# Reading a minibinder interface on holo-[acyl-carrier-protein] synthase

The starting design was a 63-residue minibinder with two helices joined by a loop, modelled against holo-[acyl-carrier-protein] synthase from Hyphomicrobiales.

Target sequence: MILGLGSDLVNVKRIRRSVDGLGERWVNKVLVRGEIERASAWNDAMYIAKLFAAKEACSKALGTGMMNGVHWHDFEIVLPNKAIFSNNALHRLNEISGEARQGYVFLDVFCRNGLAGAIVVISNSRVLR

Starting binder: DDDDDDDEELLRFFLAFIRRSFARFLRDLPDPDDPFAQARINAMNELLQRRARRFLRRIRRRR

Co-folded model of the target and the binder:
């Protein structure tokens, strides 16, 4: 059963402007430590844009957006296709998955022509794999 | 089992639609730095979100 769907497109140059203008502090607000450790550089705008789009898509798939206690650090993205939910995002995932708490997250991330995009599906079945 | 197979097929069709919509949008966006590009990006995000919600409502009605 499909429990949630989300998608997002992000302009990489807007991410670059945020990185350049707001610095590492802004990057730390969006990315978790594991994501930063996996980056080739802390200011890799393409990498950050992919993760930004993926997290937005995750929050949309939960039906919350980045609201109602769901925050950027509740998600950890491991490219190419893994999304880990924690804290309030995990609680929301369990809520929509029901008593079984078997929510599976499918993630597709891509970049082309200066845009990063992501598609997220939440399912109680591993059929999508 | 049959319902699960039908849901998977519907999802694959919807994902293909989203991917084709992204591909068409990327081809038709002449310059992501265009002052109007961000408005077009925002509009596409809103459209795809509305389509996702509609699709979920359709899936839930079958259940």
């Amino acid at each position: 059963m499909i429990l949630g769907l989300g998608s997002d497109l992000v302009n990489v140059k807007r991410i670059r402007r945020s990185v350049d203008g707001l610095g590492e502090r802004w990057v730390n607000k969006v990315l978790v430590r594991g994501e930063i450790e996996r980056a080739s550089a802390w200011n890799d705008a393409m990498y950050i844009a992919k993760l930004f789009a993926a997290k937005e898509a995750c929050s949309k798939a939960l039906g919350t957006g980045m609201m109602n206690g769901v925050h950027w650090h509740d998600f950890e993205i491991v490219l190419p296709n893994k999304a880990i939910f924690s804290n309030n995002a995990l609680h929301r995932l369990n809520e929509i998955s029901g008593e079984a708490r078997q929510g599976y997250v499918f993630l597709d991330v891509f970049c082309r022509n200066g845009l990063a995009g992501a598609i997220v599906v939440i399912s109680n079945s591993r059929v999508l794999r | 089992d049959d319902d699960d197979d039908d849901d998977e097929e519907l999802l694959r069709f919807f994902l293909a639609f989203i991917r084709r919509s992204f591909a068409r949008f990327l081809r038709d966006l002449p310059d992501p730095d265009d002052p109007f590009a961000q408005a077009r990006i925002n509009a596409m995000n809103e459209l795809l979100q509305r389509r996702a919600r509609r699709f979920l409502r359709r899936i839930r009605r079958r259940r």

The binder's first helix laid hydrophobic side chains across the target's strands, including Leu5, Leu9, Phe110 and Ile119. Its loop reached the target's Asn11 and Lys13, and its second helix ran back past the target's Asp8 and Lys60.

All structures and effects on binding here were computed, not measured. Each variant was built on the best design so far, the current lead, and compared with it. Residues belong to the binder unless assigned to the target.

## 1. Leu26 to Ile, Asn45 to Tyr, Gln49 to Met

This variant was predicted to bind far more loosely than the starting design. Leu26 had rested on the target's Arg112 and Leu115, Asn45 had hydrogen-bonded to its Asp8 and Leu9 backbone, and Gln49 had touched its Lys60. The variant could not be placed reliably, so the new contacts and each swap's share of the loss stayed unknown.

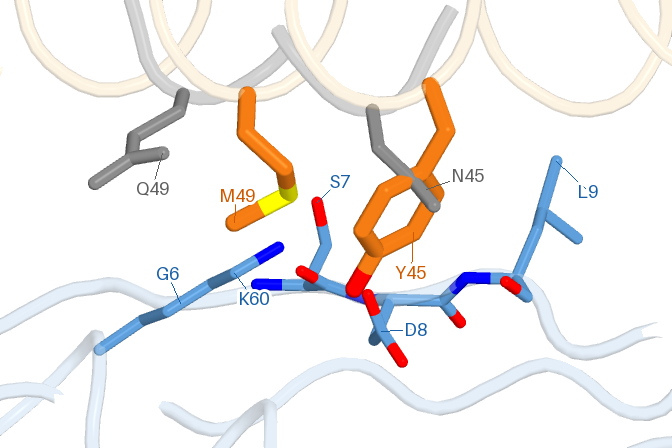
Asn45 to Tyr and Gln49 to Met, overlaid on the earlier pose near target Asp8, Leu9 and Lys60, with old side chains gray, new ones orange and target residues blue. Dashes in these pictures mark polar contacts in a single prediction; a bond that most other predictions lack is treated as absent in the text.

## 2. Asp7 to Phe

Due to this swap, the predicted interaction was undermined. Asp7, early in the first helix, had no lasting target contact, whereas Phe reached the target's Met1 and Ile2. That added packing did not explain the decline.

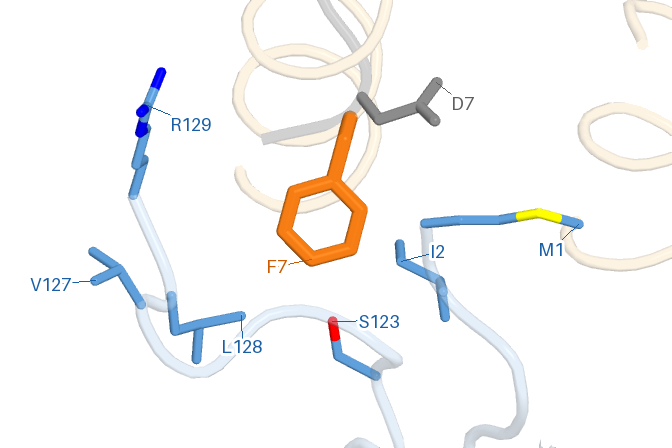
Asp7 to Phe, with target Met1, Ile2 and Leu128.

## 3. Asp33 to Ser, Gln38 to Ser, Asn45 to Ala

These swaps greatly weakened predicted binding, leaving no dependable pose. Asp33 had formed a salt bridge with the target's Lys13, and Gln38 had leaned on its Arg14. Ser carries no charge, and Ala cannot make Asn45's side-chain hydrogen bonds, so the variant plausibly lost several polar anchors at once.

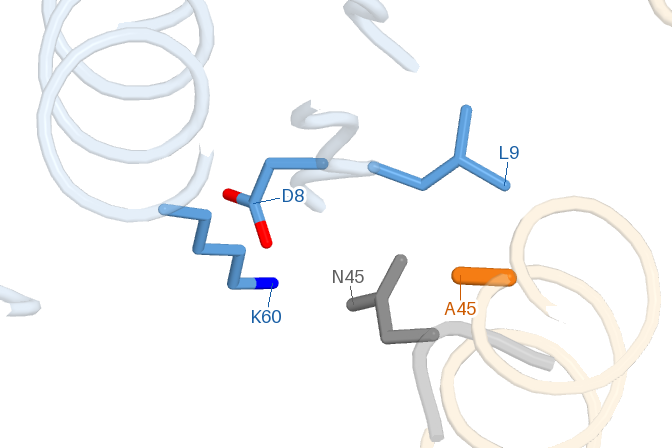
Asn45 to Ala, with target Asp8, Leu9 and Lys60.

## 4. Glu8 to Arg, Gln38 to Asp, Asn45 to Gln

The model put this variant's binding below the current lead's. Arg8 picked up the target's Val127, and Asp38 added a hydrogen bond to its Asn11. Gln45 kept the bond to the target's Asp8 but lost the one to its Leu9 backbone. One extra methylene may have misplaced the amide, though the other swaps could have contributed.

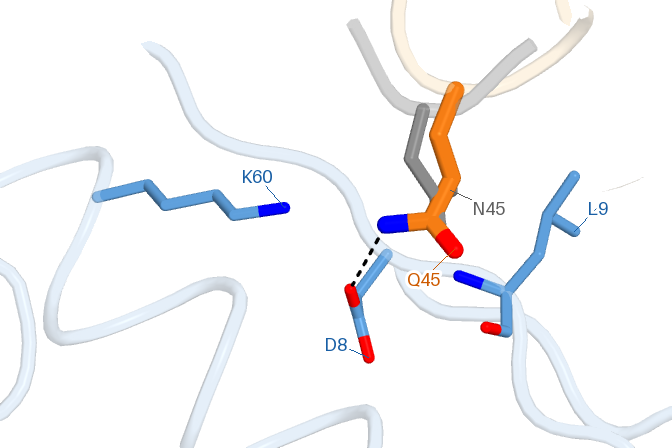
Asn45 to Gln, with target Asp8, Leu9 and Lys60.

## 5. Glu8 to Leu, Gln49 to Asp, Ile59 to Leu

With these swaps, the modelled interaction was essentially undisturbed. Leu8 and Leu59 packed against the target's Leu128 and Ile2, respectively, and Asp49 turned a simple contact with its Lys60 into a salt bridge. Asn45, meanwhile, lost its packing on the target's Asp8. The new contacts brought no net gain, and the lead stayed.

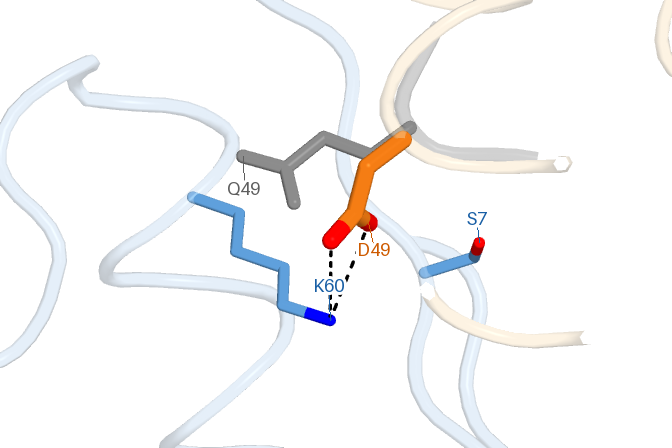
Gln49 to Asp, with target Ser7 and Lys60.

## 6. Leu56 to Trp

This swap weakened predicted binding. From the second helix, Leu56 had covered the target's Gly4 and Leu5. Trp spread over the target's Ile2, Leu3 and Gly4 but left Leu5, suggesting that the large ring fitted this stretch of strand less well.

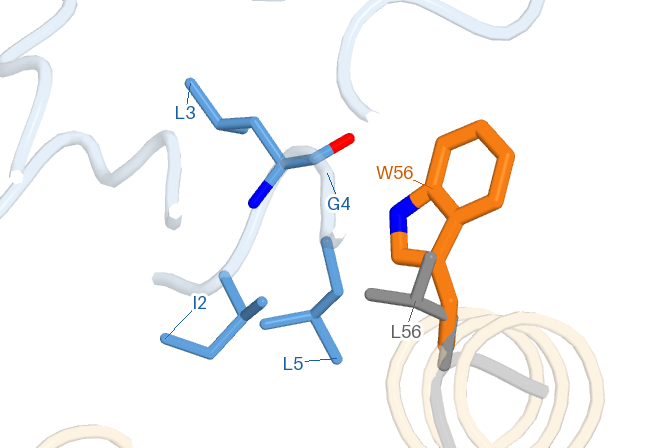
Leu56 to Trp, with target Ile2, Leu3, Gly4 and Leu5.

## 7. Asn45 to Ile

With Ile45, the binder was expected to be looser than the current lead. Ile still packed on the target's Asp8 and Leu9 but could hydrogen-bond to neither. New bonds from Asp7 and Gln49 to the target's backbone did not compensate. As a lone swap, this pointed to the value of Asn45's polar amide.

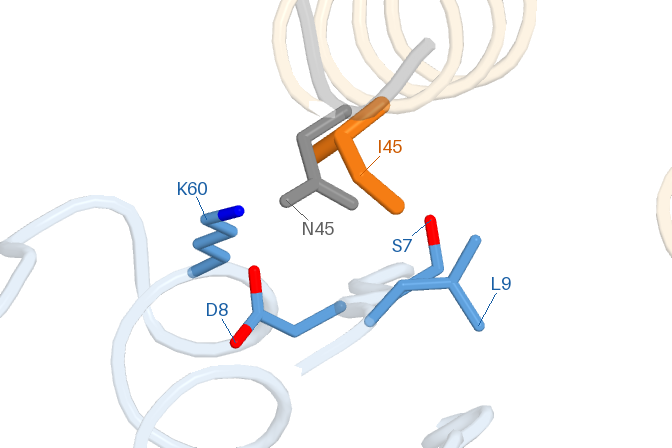
Asn45 to Ile, with target Ser7, Asp8, Leu9 and Lys60.

## 8. Leu48 to Tyr

Due to Tyr48, the computed interaction suffered. Both side chains only grazed the target's Ser7 from the second helix, so the ring found no new partner. The contacts offered no clear reason for the loss.

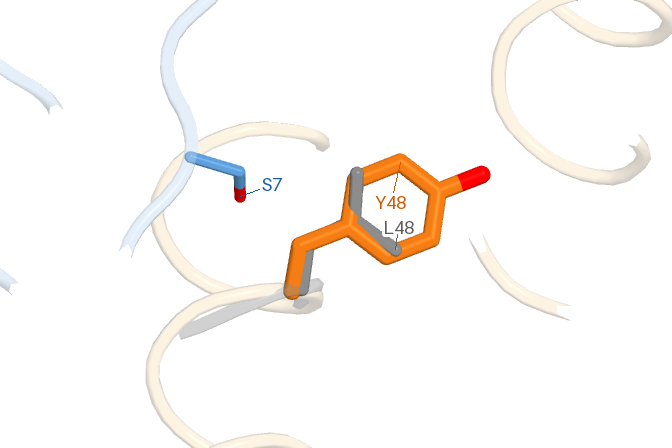
Leu48 to Tyr, with target Ser7.

## 9. Arg19 to Tyr

This swap strengthened predicted binding and made the variant the current lead. Arg19, in the first helix, had formed a salt bridge with the target's Asp108. Tyr hydrogen-bonded to that residue instead, while packing against both it and the target's Ile119. A ring tipped with a hydroxyl probably suited a spot where an acid adjoins a hydrophobic patch.

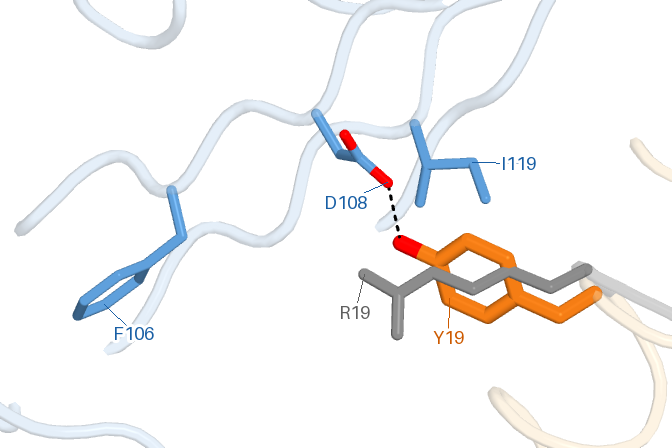
Arg19 to Tyr, with target Phe106, Asp108 and Ile119.

## 10. Leu26 to Ile

The binder was predicted to be tighter with Ile26, which joined Tyr19 in the lead. Late in the first helix, Leu had packed on the target's Arg112 and Leu115, whereas Ile met its Arg112 and Asn113. Branching nearer the backbone may have fitted this edge better. The result also suggested that this swap was not what sank variant 1.

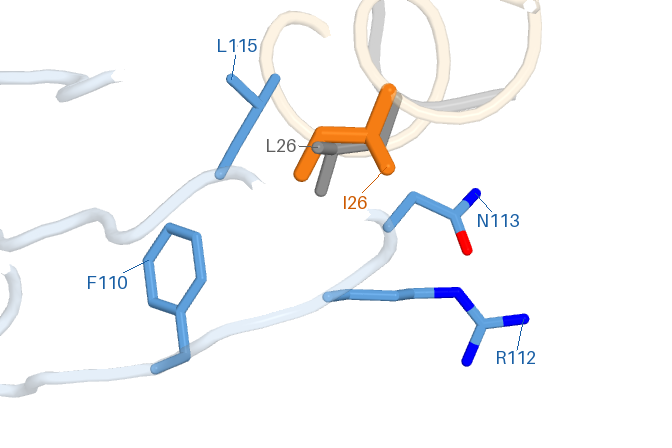
Leu26 to Ile, with target Arg112, Asn113 and Leu115.

## 11. Gln49 to Asp

This swap left the predicted interaction undisturbed and was not kept. As in variant 5, Asp formed a salt bridge with the target's Lys60. The cost of pulling two charges away from water may have cancelled the attraction.

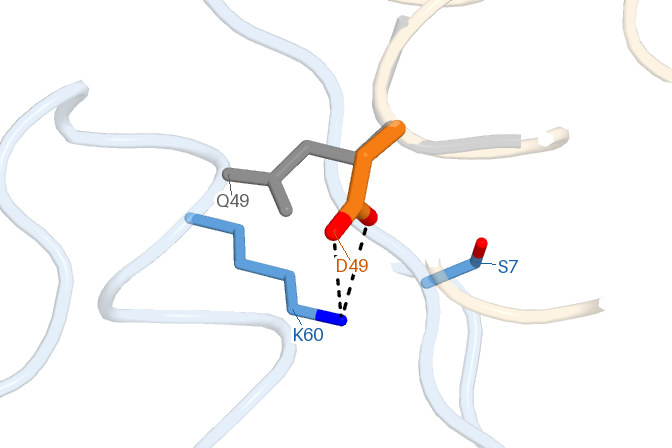
Gln49 to Asp, with target Ser7 and Lys60.

## 12. Asp33 to Ile, Leu48 to Asn, Ala52 to Trp

Together these weakened modelled binding. Ile33 gave up the salt bridge to the target's Lys13, and Asn48 remained marginal. Where Ala52 had only brushed the target's Leu5, Trp covered its Leu5, Gly6, Ser7 and Ile119 and hydrogen-bonded to Ser7, but Ile18 lost hold of that same Ile119. Either crowding or the missing charge pair could have been responsible.

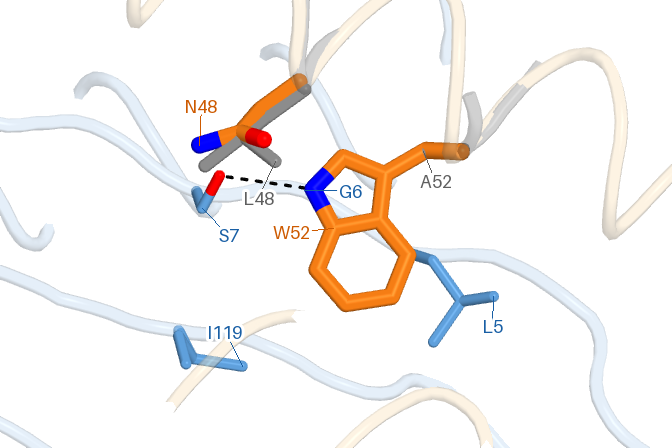
Ala52 to Trp and Leu48 to Asn, with target Leu5, Gly6, Ser7 and Ile119.

## 13. Asp4 to Gly

Predicted binding was on par with the current lead, which stayed. Asp4 had only skimmed the target's Met1, and Gly made no stable contact, so this side chain apparently contributed little.

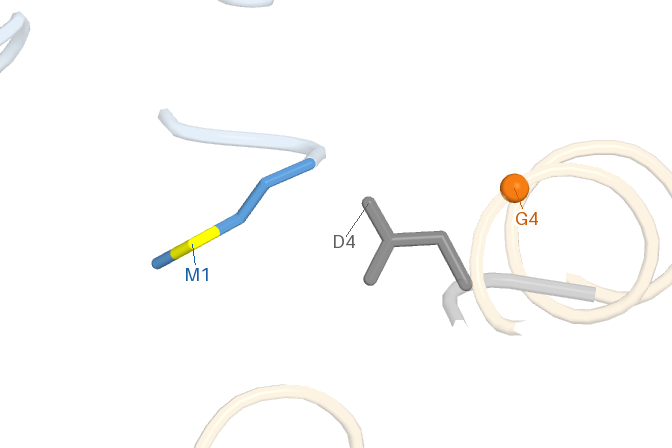
Asp4 to Gly, with target Met1.

## 14. Tyr19 to Phe, Phe22 to Ile, Gln49 to Glu

The computed interaction was about the same, and these swaps were dropped. Phe19 kept the target's Ile119 but lost its Asp108. Ile22 retained only the target's Phe110, losing Ser7, Leu9 and Ile119, while Glu49 touched its Lys60 without a salt bridge. The thinner contacts did not explain the tie, which cautioned against calling Tyr19's hydroxyl or Phe22's ring essential.

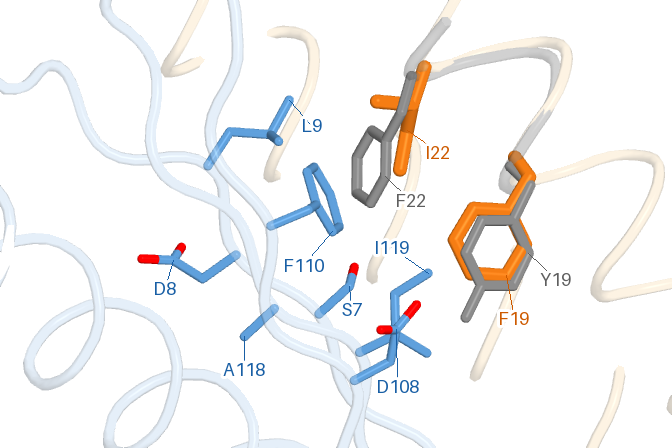
Phe22 to Ile and Tyr19 to Phe, with target Leu9, Asp108, Phe110 and Ile119.

## 15. Ile18 to Leu, Met44 to Phe, Gln49 to Asp

These swaps strengthened predicted binding, and all were carried forward. Leu18 kept the contact with the target's Ile119, Phe44 packed on its Leu9 where Met had hardly reached, and Asp49 paired with its Lys60. Since Asp49 alone had been neutral, better hydrophobic fit was a plausible cause, though neither of the other swaps was isolated.

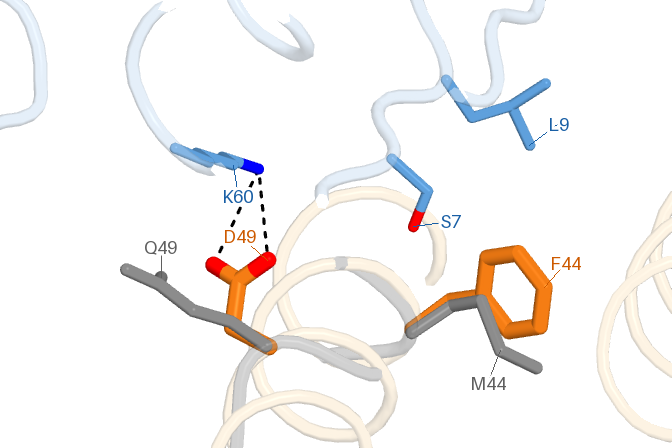
Gln49 to Asp and Met44 to Phe, with target Ser7, Leu9 and Lys60.

## 16. Asp6 to Gln, Phe13 to Glu, Pro30 to Gly

This variant was predicted to bind more tightly and became the current lead. Positions 6 and 13 had no persistent target contact before or after. In the loop, Gly30 made a backbone hydrogen bond to the target's Asn113 that Pro had not. Glycine's flexibility and free backbone NH could have allowed this, but the gain belonged to the trio.

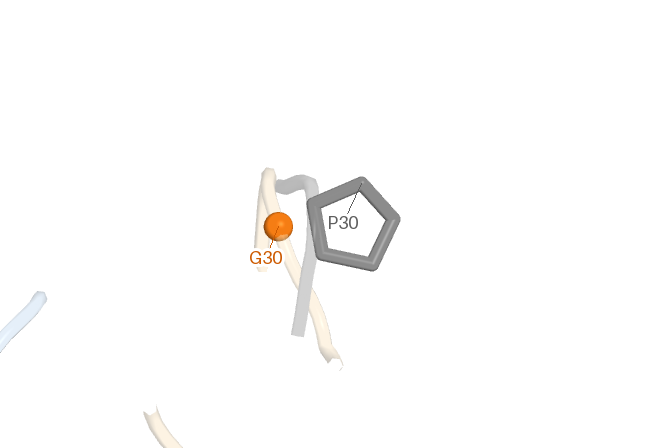
Pro30 to Gly, with no target residue near enough to be drawn.

## 17. Ile26 to Glu, Asp33 to Tyr, Asn45 to Trp

Due to these swaps, the predicted interaction was badly undermined. Glu26 gained a salt bridge to the target's Arg112 but left its Leu9 and Leu115. Tyr33 still touched the target's Lys13 without pairing charges. Trp45 hydrogen-bonded to the target's Asp8 and Ser7 backbone but lost Leu9. The new polar links apparently could not replace the old fit.

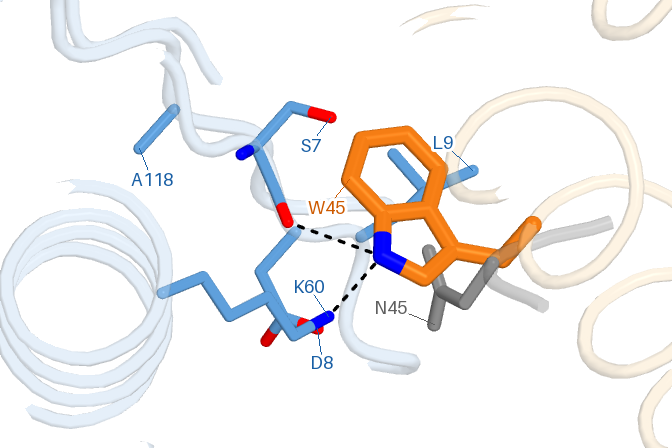
Asn45 to Trp, with target Ser7, Asp8 and Leu9.

## 18. Asn45 to Phe, Asp49 to Trp, Arg63 to Phe

These swaps sharply weakened predicted binding, and no credible pose emerged. Aromatic rings replaced the side chains that had engaged the target's Asp8 and Leu9, its Lys60 and its Met1, respectively. Lost polar bonds and added bulk were both possible causes.

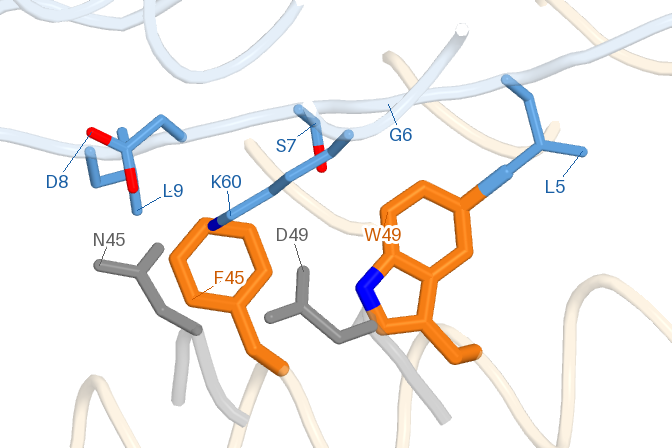
Asn45 to Phe and Asp49 to Trp, with target Asp8, Leu9 and Lys60.

## What the target wants from a binder

The best design was variant 16, with a confidently modelled interface and far stronger predicted binding than the start. It carried Gln6, Glu13, Leu18, Tyr19, Ile26, Gly30, Phe44 and Asp49.

Final binder: DDDDDQDEELLREFLAFLYRSFARFIRDLGDPDDPFAQARINAFNELLDRRARRFLRRIRRRR

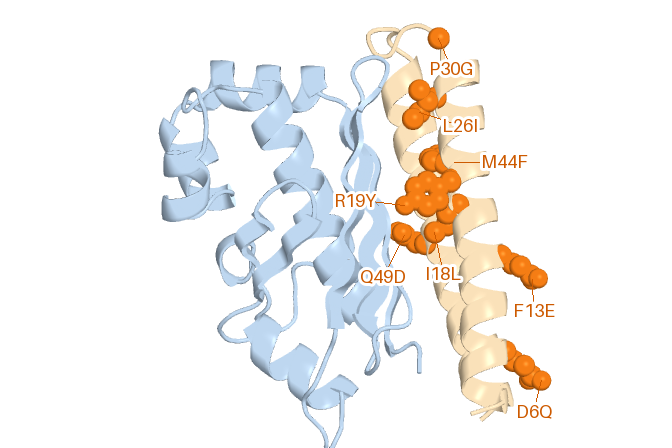
The whole final complex, with the target pale blue, the binder pale orange and side chains changed from the start as orange spheres.

The predictions favored hydrophobic cover for the target's strands: Phe14 and Phe55 on its Leu5, Leu56 on its Gly4, Leu18 and Phe22 on its Ile119, and Phe22, Phe25 and Phe44 on its Leu9. The clearest gains came from Tyr19, a ring beside the target's Asp108 and Ile119, and Ile26, a branched side chain by its Arg112.

Among polar positions, they favored Asn45, a short amide bonding to the target's Asp8 and Leu9 backbone. Every variant that replaced it fared worse. Asp33 opposite the target's Lys13 also looked worth keeping, although it was never changed alone. Gly30 in the loop arrived as part of a gain, while Asp49's salt bridge appeared optional.

The predictions argued against replacing Asn45 and against adding aromatic bulk at positions 7, 48 or 56. Extra contacts alone were a poor guide to modelled binding, especially when they came at the cost of established ones.